Interviewer: The target is a GNAT family acetyltransferase from Sporolactobacillus inulinus: MSLIDESGIKLGIFWLHLAPVQKEAFIYDFEIYEPFRGHKLGQLAMQNLFDYCRALGICKISLHVFAHNQRAYHVYKKLGFIETDINMTRLLH

The starting minibinder is: MSQIEKIKEKLQKALEALKKARKSGSKKDMKEAMRAMDEARKEAEKAKGSKQAKILRSARFYMYLLAKNFGKLSDEEVDDTFNFFEDLLKSN

Predicted starting complex, target first:
């Protein structure tokens, strides 16, 4: 439940955690219903979010994407996100 | 008229006002487009729960976003986005 959950907000299509004191934000999710899968609208929405966060003093926006979700990964890369960590697993038989 | 049809009607009016504002470039036309989008928002908030209502609320958000970013898109991109909204509002 926690303060993190209480700090979670919806801004347009985004569900976010905002941490202005730490100058950080985290994207929990964003809703793109199938009819709206257009690159330009997604880019505009993301730019709007970045501008809003900058106005709050936030300088880092993060998210998590599963490695098998290559489509989302490529969308985030195209939107300017970079990898900071990679979790790897080796299965032992 | 169903609640979904009422929302679509308000959105169509907002779309036409937005097209006019883009063509004229005037502050007056943009203010009218913003008012029309707000009327669509108010109508959409009356409809709760249905997936169609949620899609139409998102459409209103994206129209507002387009209006705020005309200068960042080419004329072709704007026209394509207008056509997208036209198709969305004509679908069942």
């Amino acid at each position: 439940m926690s303060l993190i959950d209480e700090s979670g907000i919806k801004l347009g299509i985004f569900w976010l955690h905002l941490a202005p004191v730490q100058k950080e934000a985290f994207i929990y999710d964003f809703e793109i219903y199938e009819p709206f899968r257009g690159h330009k609208l997604g880019q505009l929405a993301m730019q709007n979010l970045f501008d809003y966060c900058r106005a709050l003093g936030i300088c880092k926006i993060s998210l998590h994407v599963f490695a098998h979700n290559q489509r989302a990964y490529h969308v985030y890369k195209k939107l300017g996100f970079i990898e900071t960590d990679i979790n790897m697993t080796r299965l032992l038989h | 008229m169903s609640q979904i049809e009422k929302i679509k009607e308000k959105l169509q009016k907002a779309l036409e006002a937005l097209k006019k504002a883009r063509k004229s470039g005037s502050k007056k036309d943009m203010k009218e487009a913003m008012r029309a989008m707000d009327e669509a928002r108010k109508e959409a908030e009356k409809a709760k729960g249905s997936k169609q209502a949620k899609i139409l609320r998102s459409a209103r958000f994206y129209m507002y976003l387009l209006a705020k970013n005309f200068g960042k898109l080419s004329d072709e991109e704007v026209d394509d986005t207008f056509n997208f909204f036209e198709d969305l509002l004509k679908s069942n």

No binder here has been made or tested; all structures and binding effects are predictions.

The first mutant changes the binder by L73->K, E77->D and L88->A. What do the original residues touch?

Designer: On the target, loop residue L73 touches K40 and L44, E77 forms a salt bridge with K40, and L88 meets P35 and F36. Predicted affinity decreases, and the mutant cannot be placed reliably. Lost hydrophobic contact or a lysine near K40 could be responsible. The starting design remains the template.

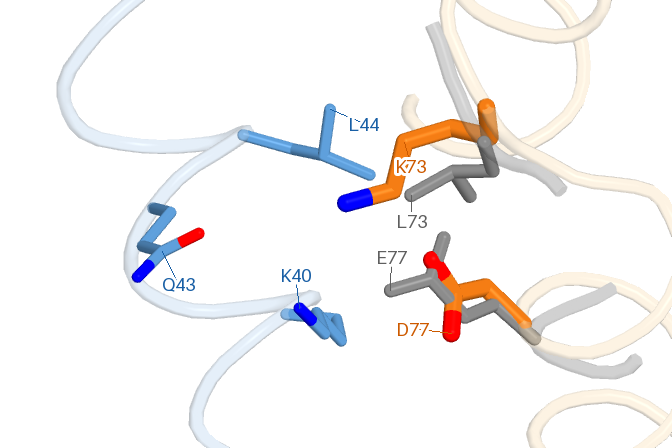
L73->K and E77->D, overlaid on the earlier pose near target K40, Q43 and L44, with old side chains gray, new ones orange and target residues blue. The close-ups each come from a single predicted structure, whose polar contacts are dashed; some don't hold up in repeat predictions, and the text doesn't count them.

Interviewer: What about S58->I with L88->F?

Designer: S58, in the binder's third helix, and L88, in its fourth, both touch target F36, and L88 also reaches P35. Predicted affinity is essentially unchanged. Both replacements keep F36, with I58 adding E31 and F88 trading P35 for Y33. Neither is kept.

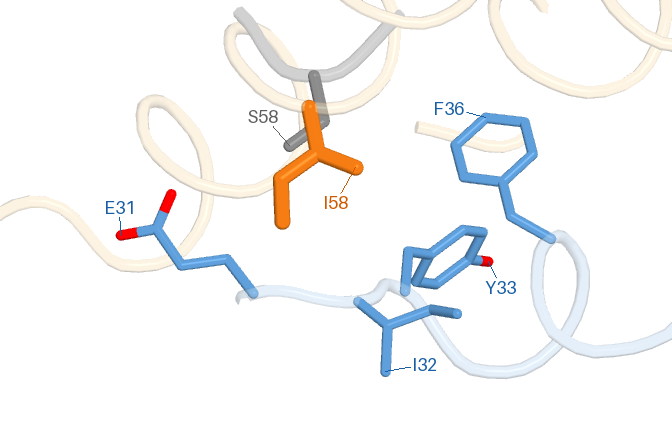
S58->I beside target E31, I32, Y33 and F36.

Interviewer: And S58->I alone?

Designer: Replacing only that serine against target F36 leaves the modelled interaction about as strong. I58 meets E31 and Y33 instead, while binder E77 loses its salt bridge, so gains and losses may cancel. The template stands.

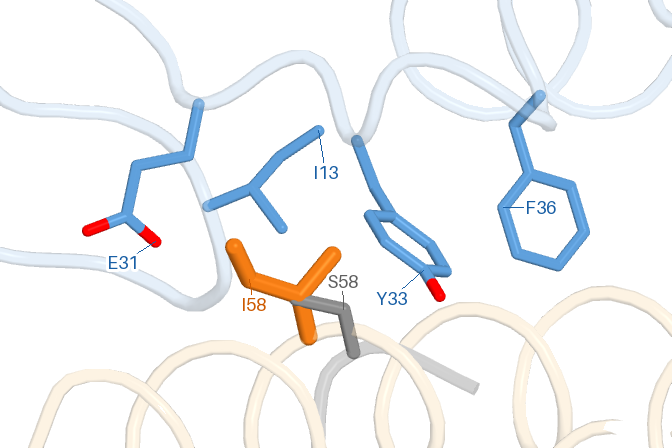
S58->I with target I13, E31, Y33 and F36.

Interviewer: How do L65->I, L66->V and L88->F fare?

Designer: In the third helix, L65 lies against the target's helical L44, A45 and N48, while L66 has no consistent partner; L88 touches P35 and F36. This is a better predicted binder and becomes the template. I65 and F88 keep those partners, V66 grazes L41 and L44, and binder K72 gains a salt bridge to target D51. The hydrophobic fit may be snugger, but no single mutation can be credited.

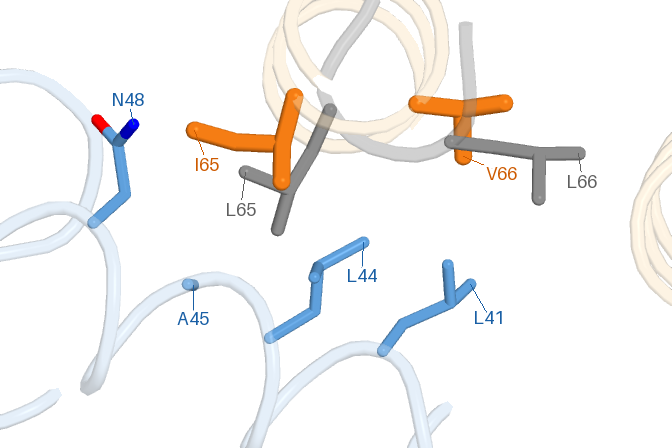
L65->I and L66->V facing target L41, L44, A45 and N48.

Interviewer: What happens with R57->L, F61->I and I65->V?

Designer: R57 sits near the like charge of target K10, F61 covers G12, I13 and A45, and I65 meets L44, A45 and N48. Predicted affinity decreases sharply, with no dependable binding arrangement. Shrinking two hydrophobic side chains may cost more than removing the repulsion gains.

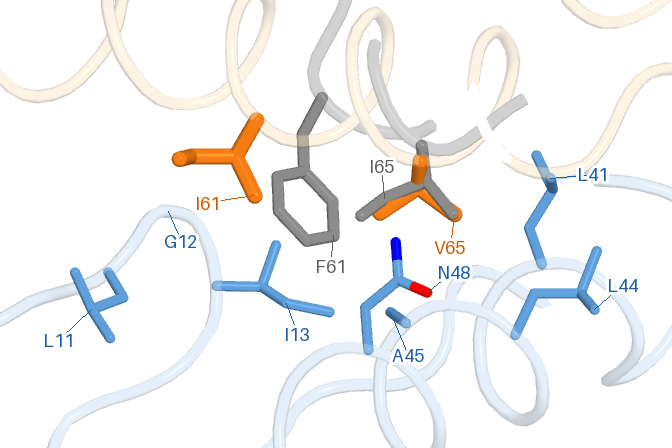
I65->V and F61->I near target G12, I13, L44, A45 and N48.

Interviewer: Suppose S58->I comes with T81->I?

Designer: S58 now touches target Y33 and F36, and T81, in the fourth helix, just brushes L41. The modelled interaction gets stronger, making this the template. I58 contacts E31 and F36, I81 lightly meets H39 and L41, and binder K54 forms a salt bridge with E31. Since S58->I was neutral earlier, the added hydrophobic bulk at 81 may help, though the background has changed too.

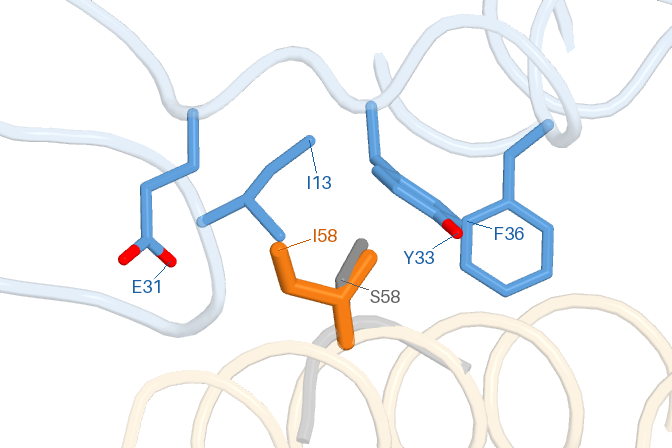
S58->I among target I13, E31, Y33 and F36.

Interviewer: What do I55->L, K72->N and I81->S do?

Designer: I55 rests on target Y33, K72 pairs with D51, and I81 skims H39 and L41. The result is a much poorer predicted binder, so the template stays. L55 keeps Y33, but N72 has no stable partner and S81 only grazes L41. Losing both a charge pair and hydrophobic bulk is a plausible cause.

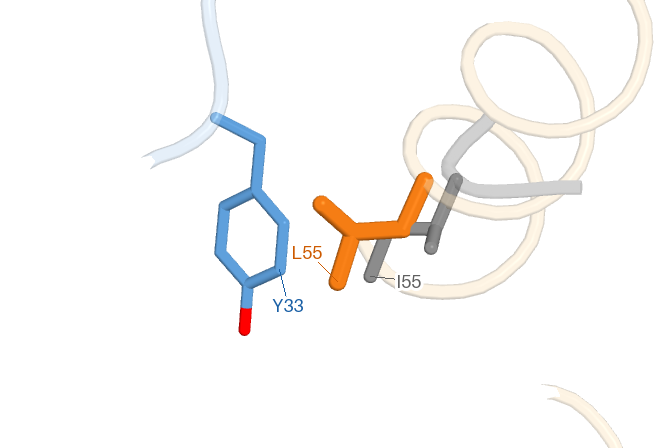
I55->L next to target Y33.

Interviewer: And I55->F, I65->F and I81->T?

Designer: These isoleucines meet, respectively, target Y33, the L44–A45–N48 patch and, faintly, H39 and L41. The modelled interaction gets far weaker, and the binder's position is uncertain. The rings may be too bulky, but there are no trustworthy contacts to confirm that.

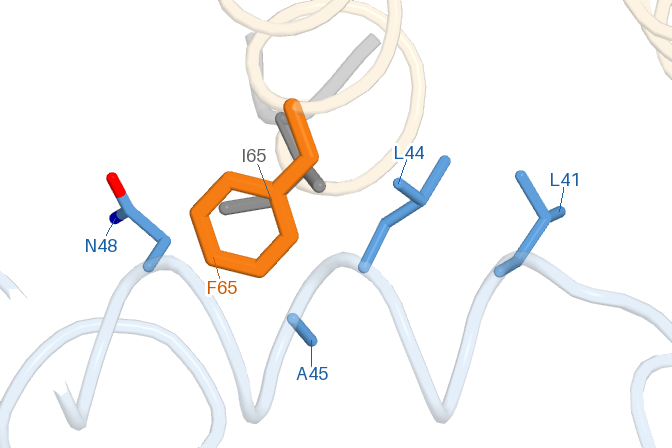
I65->F against target L41, L44, A45 and N48.

Interviewer: Take I58->V, I65->V and F84->M.

Designer: I58 touches target E31 and F36, I65 its usual helical patch, and F84, in the fourth helix, spans P35, F36, H39 and L41. Predicted affinity holds about level, and the template is retained. V58 swaps E31 for Y33, V65 loses N48, and M84 keeps only F36 and H39. Smaller hydrophobic residues seem tolerated, although opposing effects could be hidden.

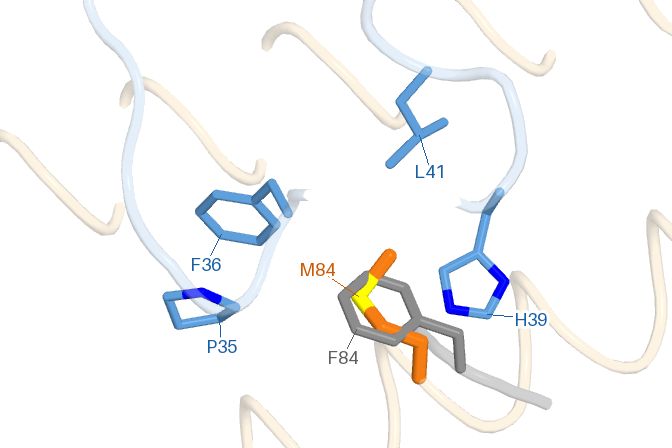
F84->M near target P35, F36, H39 and L41.

Interviewer: What about F61->T and L73->A?

Designer: F61 lies across target G12, I13 and A45, and L73 touches L44. There is a large decrease in predicted affinity. T61 only skims G12 and I13, and A73 makes no lasting contact. Glycine and alanine leave room that a broad ring can fill, and threonine probably cannot, though the lost leucine may matter too.

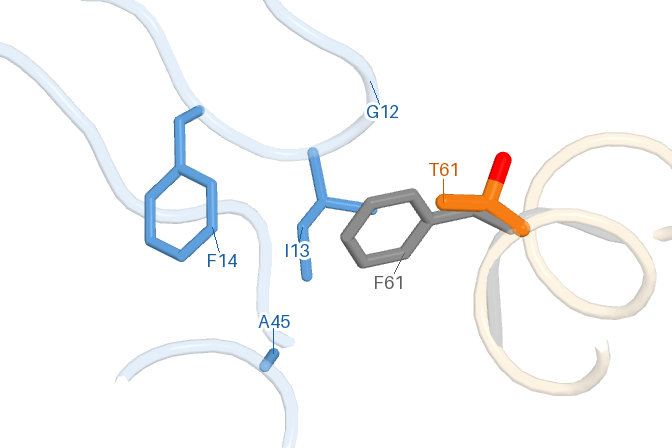
F61->T by target G12, I13, F14 and A45.

Interviewer: How about F61->S, Y64->A and I65->L?

Designer: F61 covers that same target patch, Y64 has no regular contact, and I65 meets L44, A45 and N48. This is a poorer predicted binder, also set aside. L65 preserves its partners and A64 still has none, while S61 retains just a slight touch on I13. The missing ring at 61 is again a likely contributor.

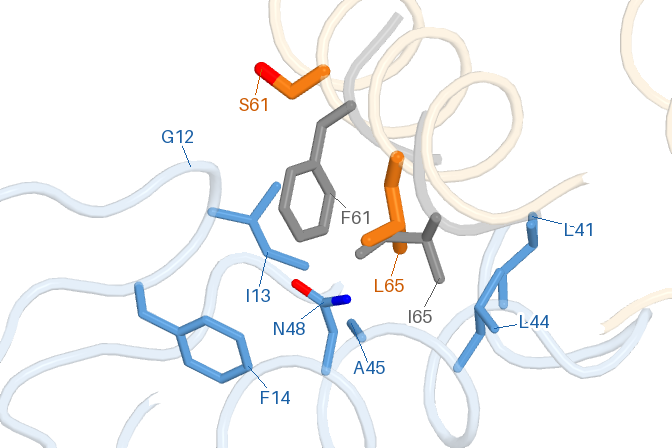
I65->L and F61->S with target G12, I13, F14, L41, L44, A45 and N48.

Interviewer: What does F84->L do by itself?

Designer: F84 contacts target P35, F36, H39 and L41. Predicted affinity increases greatly, and this mutant becomes the template. L84 keeps only F36 and H39, while binder I58, I81 and F85 gain contacts with Y33, H39 and F36, respectively. The salt bridges from binder K54 and K72 disappear. Leucine may let its neighbours settle closer, but methionine reached the same partners without a gain in its combination, so contacts alone don't explain this.

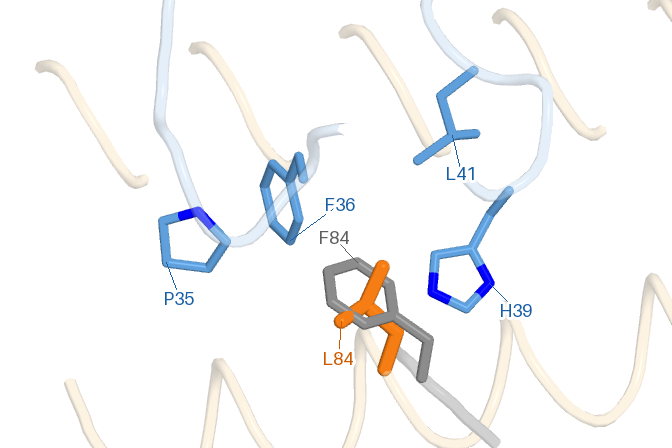
F84->L beside target P35, F36, H39 and L41.

Interviewer: Now N69->I with F88->I?

Designer: N69, in the third helix, touches target L44, and F88 meets Y33 and F36. The modelled interaction becomes much weaker. Both isoleucines keep those partners, but binder L73 loses L44 and E77 loses K40, salt bridge included. The branched side chains may shift how the helices sit.

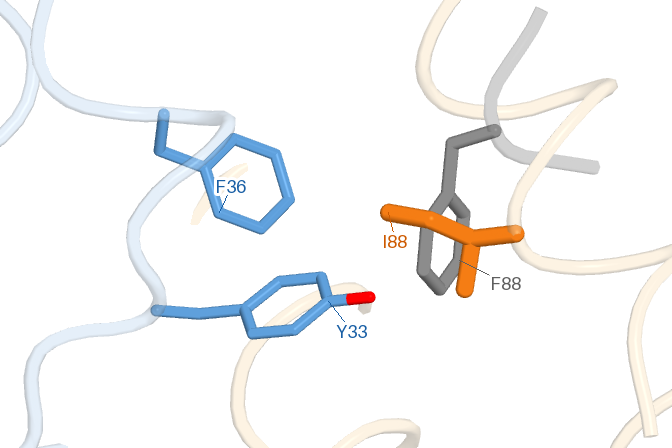
F88->I facing target Y33 and F36.

Interviewer: And I55->L, A59->V and I65->M?

Designer: In the third helix, I55 touches target Y33, A59 touches F36, and I65 meets L44, A45 and N48. Predicted affinity decreases steeply. L55 and V59 keep their partners, but M65 loses L44, and binder I58 and F88 both lose F36. Valine may crowd that ring, though its effect isn't isolated.

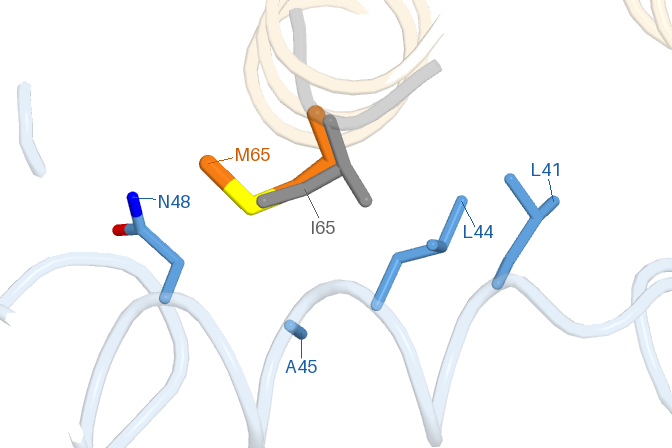
I65->M near target L41, L44, A45 and N48.

Interviewer: What comes of Y62->F with L84->F?

Designer: Y62, in the third helix, contacts target F36 and L41, while L84 contacts F36 and H39. They yield a far poorer predicted binder. F62 adds I13 and F84 regains P35 and L41, but binder I81 loses H39 and F85 loses F36. Undoing the leucine substitution could explain the drop, so the tyrosine hydroxyl's role remains unclear.

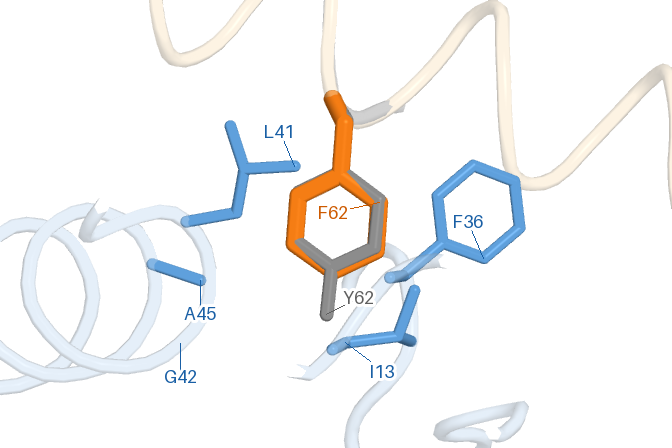
Y62->F with target I13, F36, L41, G42 and A45.

Interviewer: And E77->R?

Designer: E77, in the fourth helix, lies against target K40 and forms a salt bridge with it. The modelled interaction gets considerably weaker. R77 touches H39 instead. Since an earlier mutant lost the bridge without a net cost, placing a positive charge near K40 probably adds to the damage.

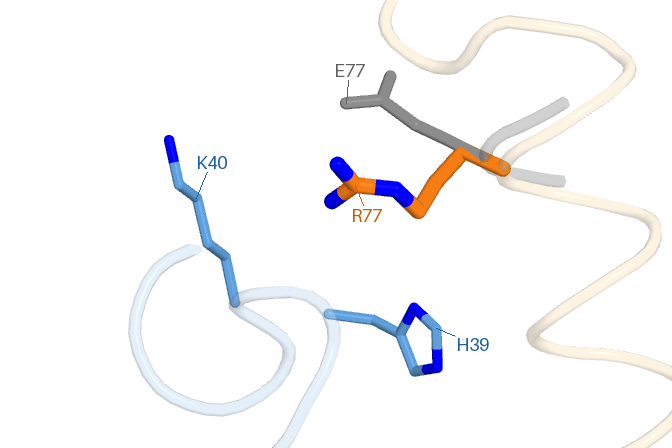
E77->R near target H39 and K40.

Interviewer: Which design is best overall?

Designer: The template carrying S58->I, L65->I, L66->V, T81->I, F84->L and L88->F is a far better predicted binder than the start, with a confidently modelled interface.

Its sequence is: MSQIEKIKEKLQKALEALKKARKSGSKKDMKEAMRAMDEARKEAEKAKGSKQAKILRIARFYMYIVAKNFGKLSDEEVDDIFNLFEDFLKSN

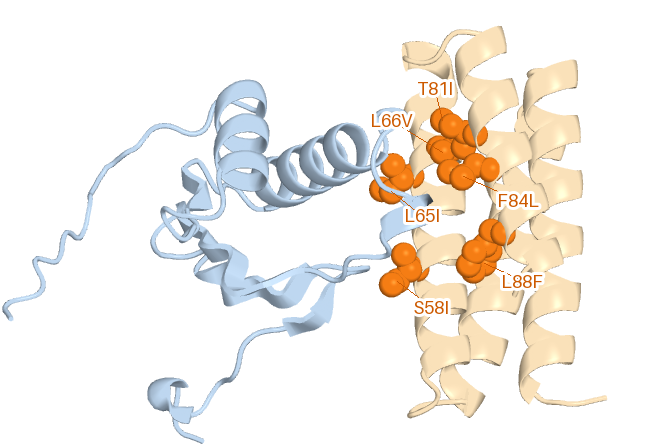
The final complex, with the target pale blue, the binder pale orange and side chains that differ from the start as orange spheres.

Interviewer: What does this target want from a binder?

Designer: The predictions favor a largely hydrophobic face on the third and fourth helices. Binder I55, I58, A59, Y62, L84, F85 and F88 gather around target Y33 and F36, with I81 against H39. F61 spreads a ring over target G12, I13 and A45, while I65, N69 and L73 meet the helix bearing L44. The clearest preferences, each shown by a lone mutation, are leucine over phenylalanine at 84 and glutamate over arginine at 77, opposite target K40.

More tentatively, because the mutations came in groups, the predictions favor a medium aliphatic residue at 65 and a small one at 59. They argue against shrinking 61, losing the leucine at 73, or making 81 small and polar.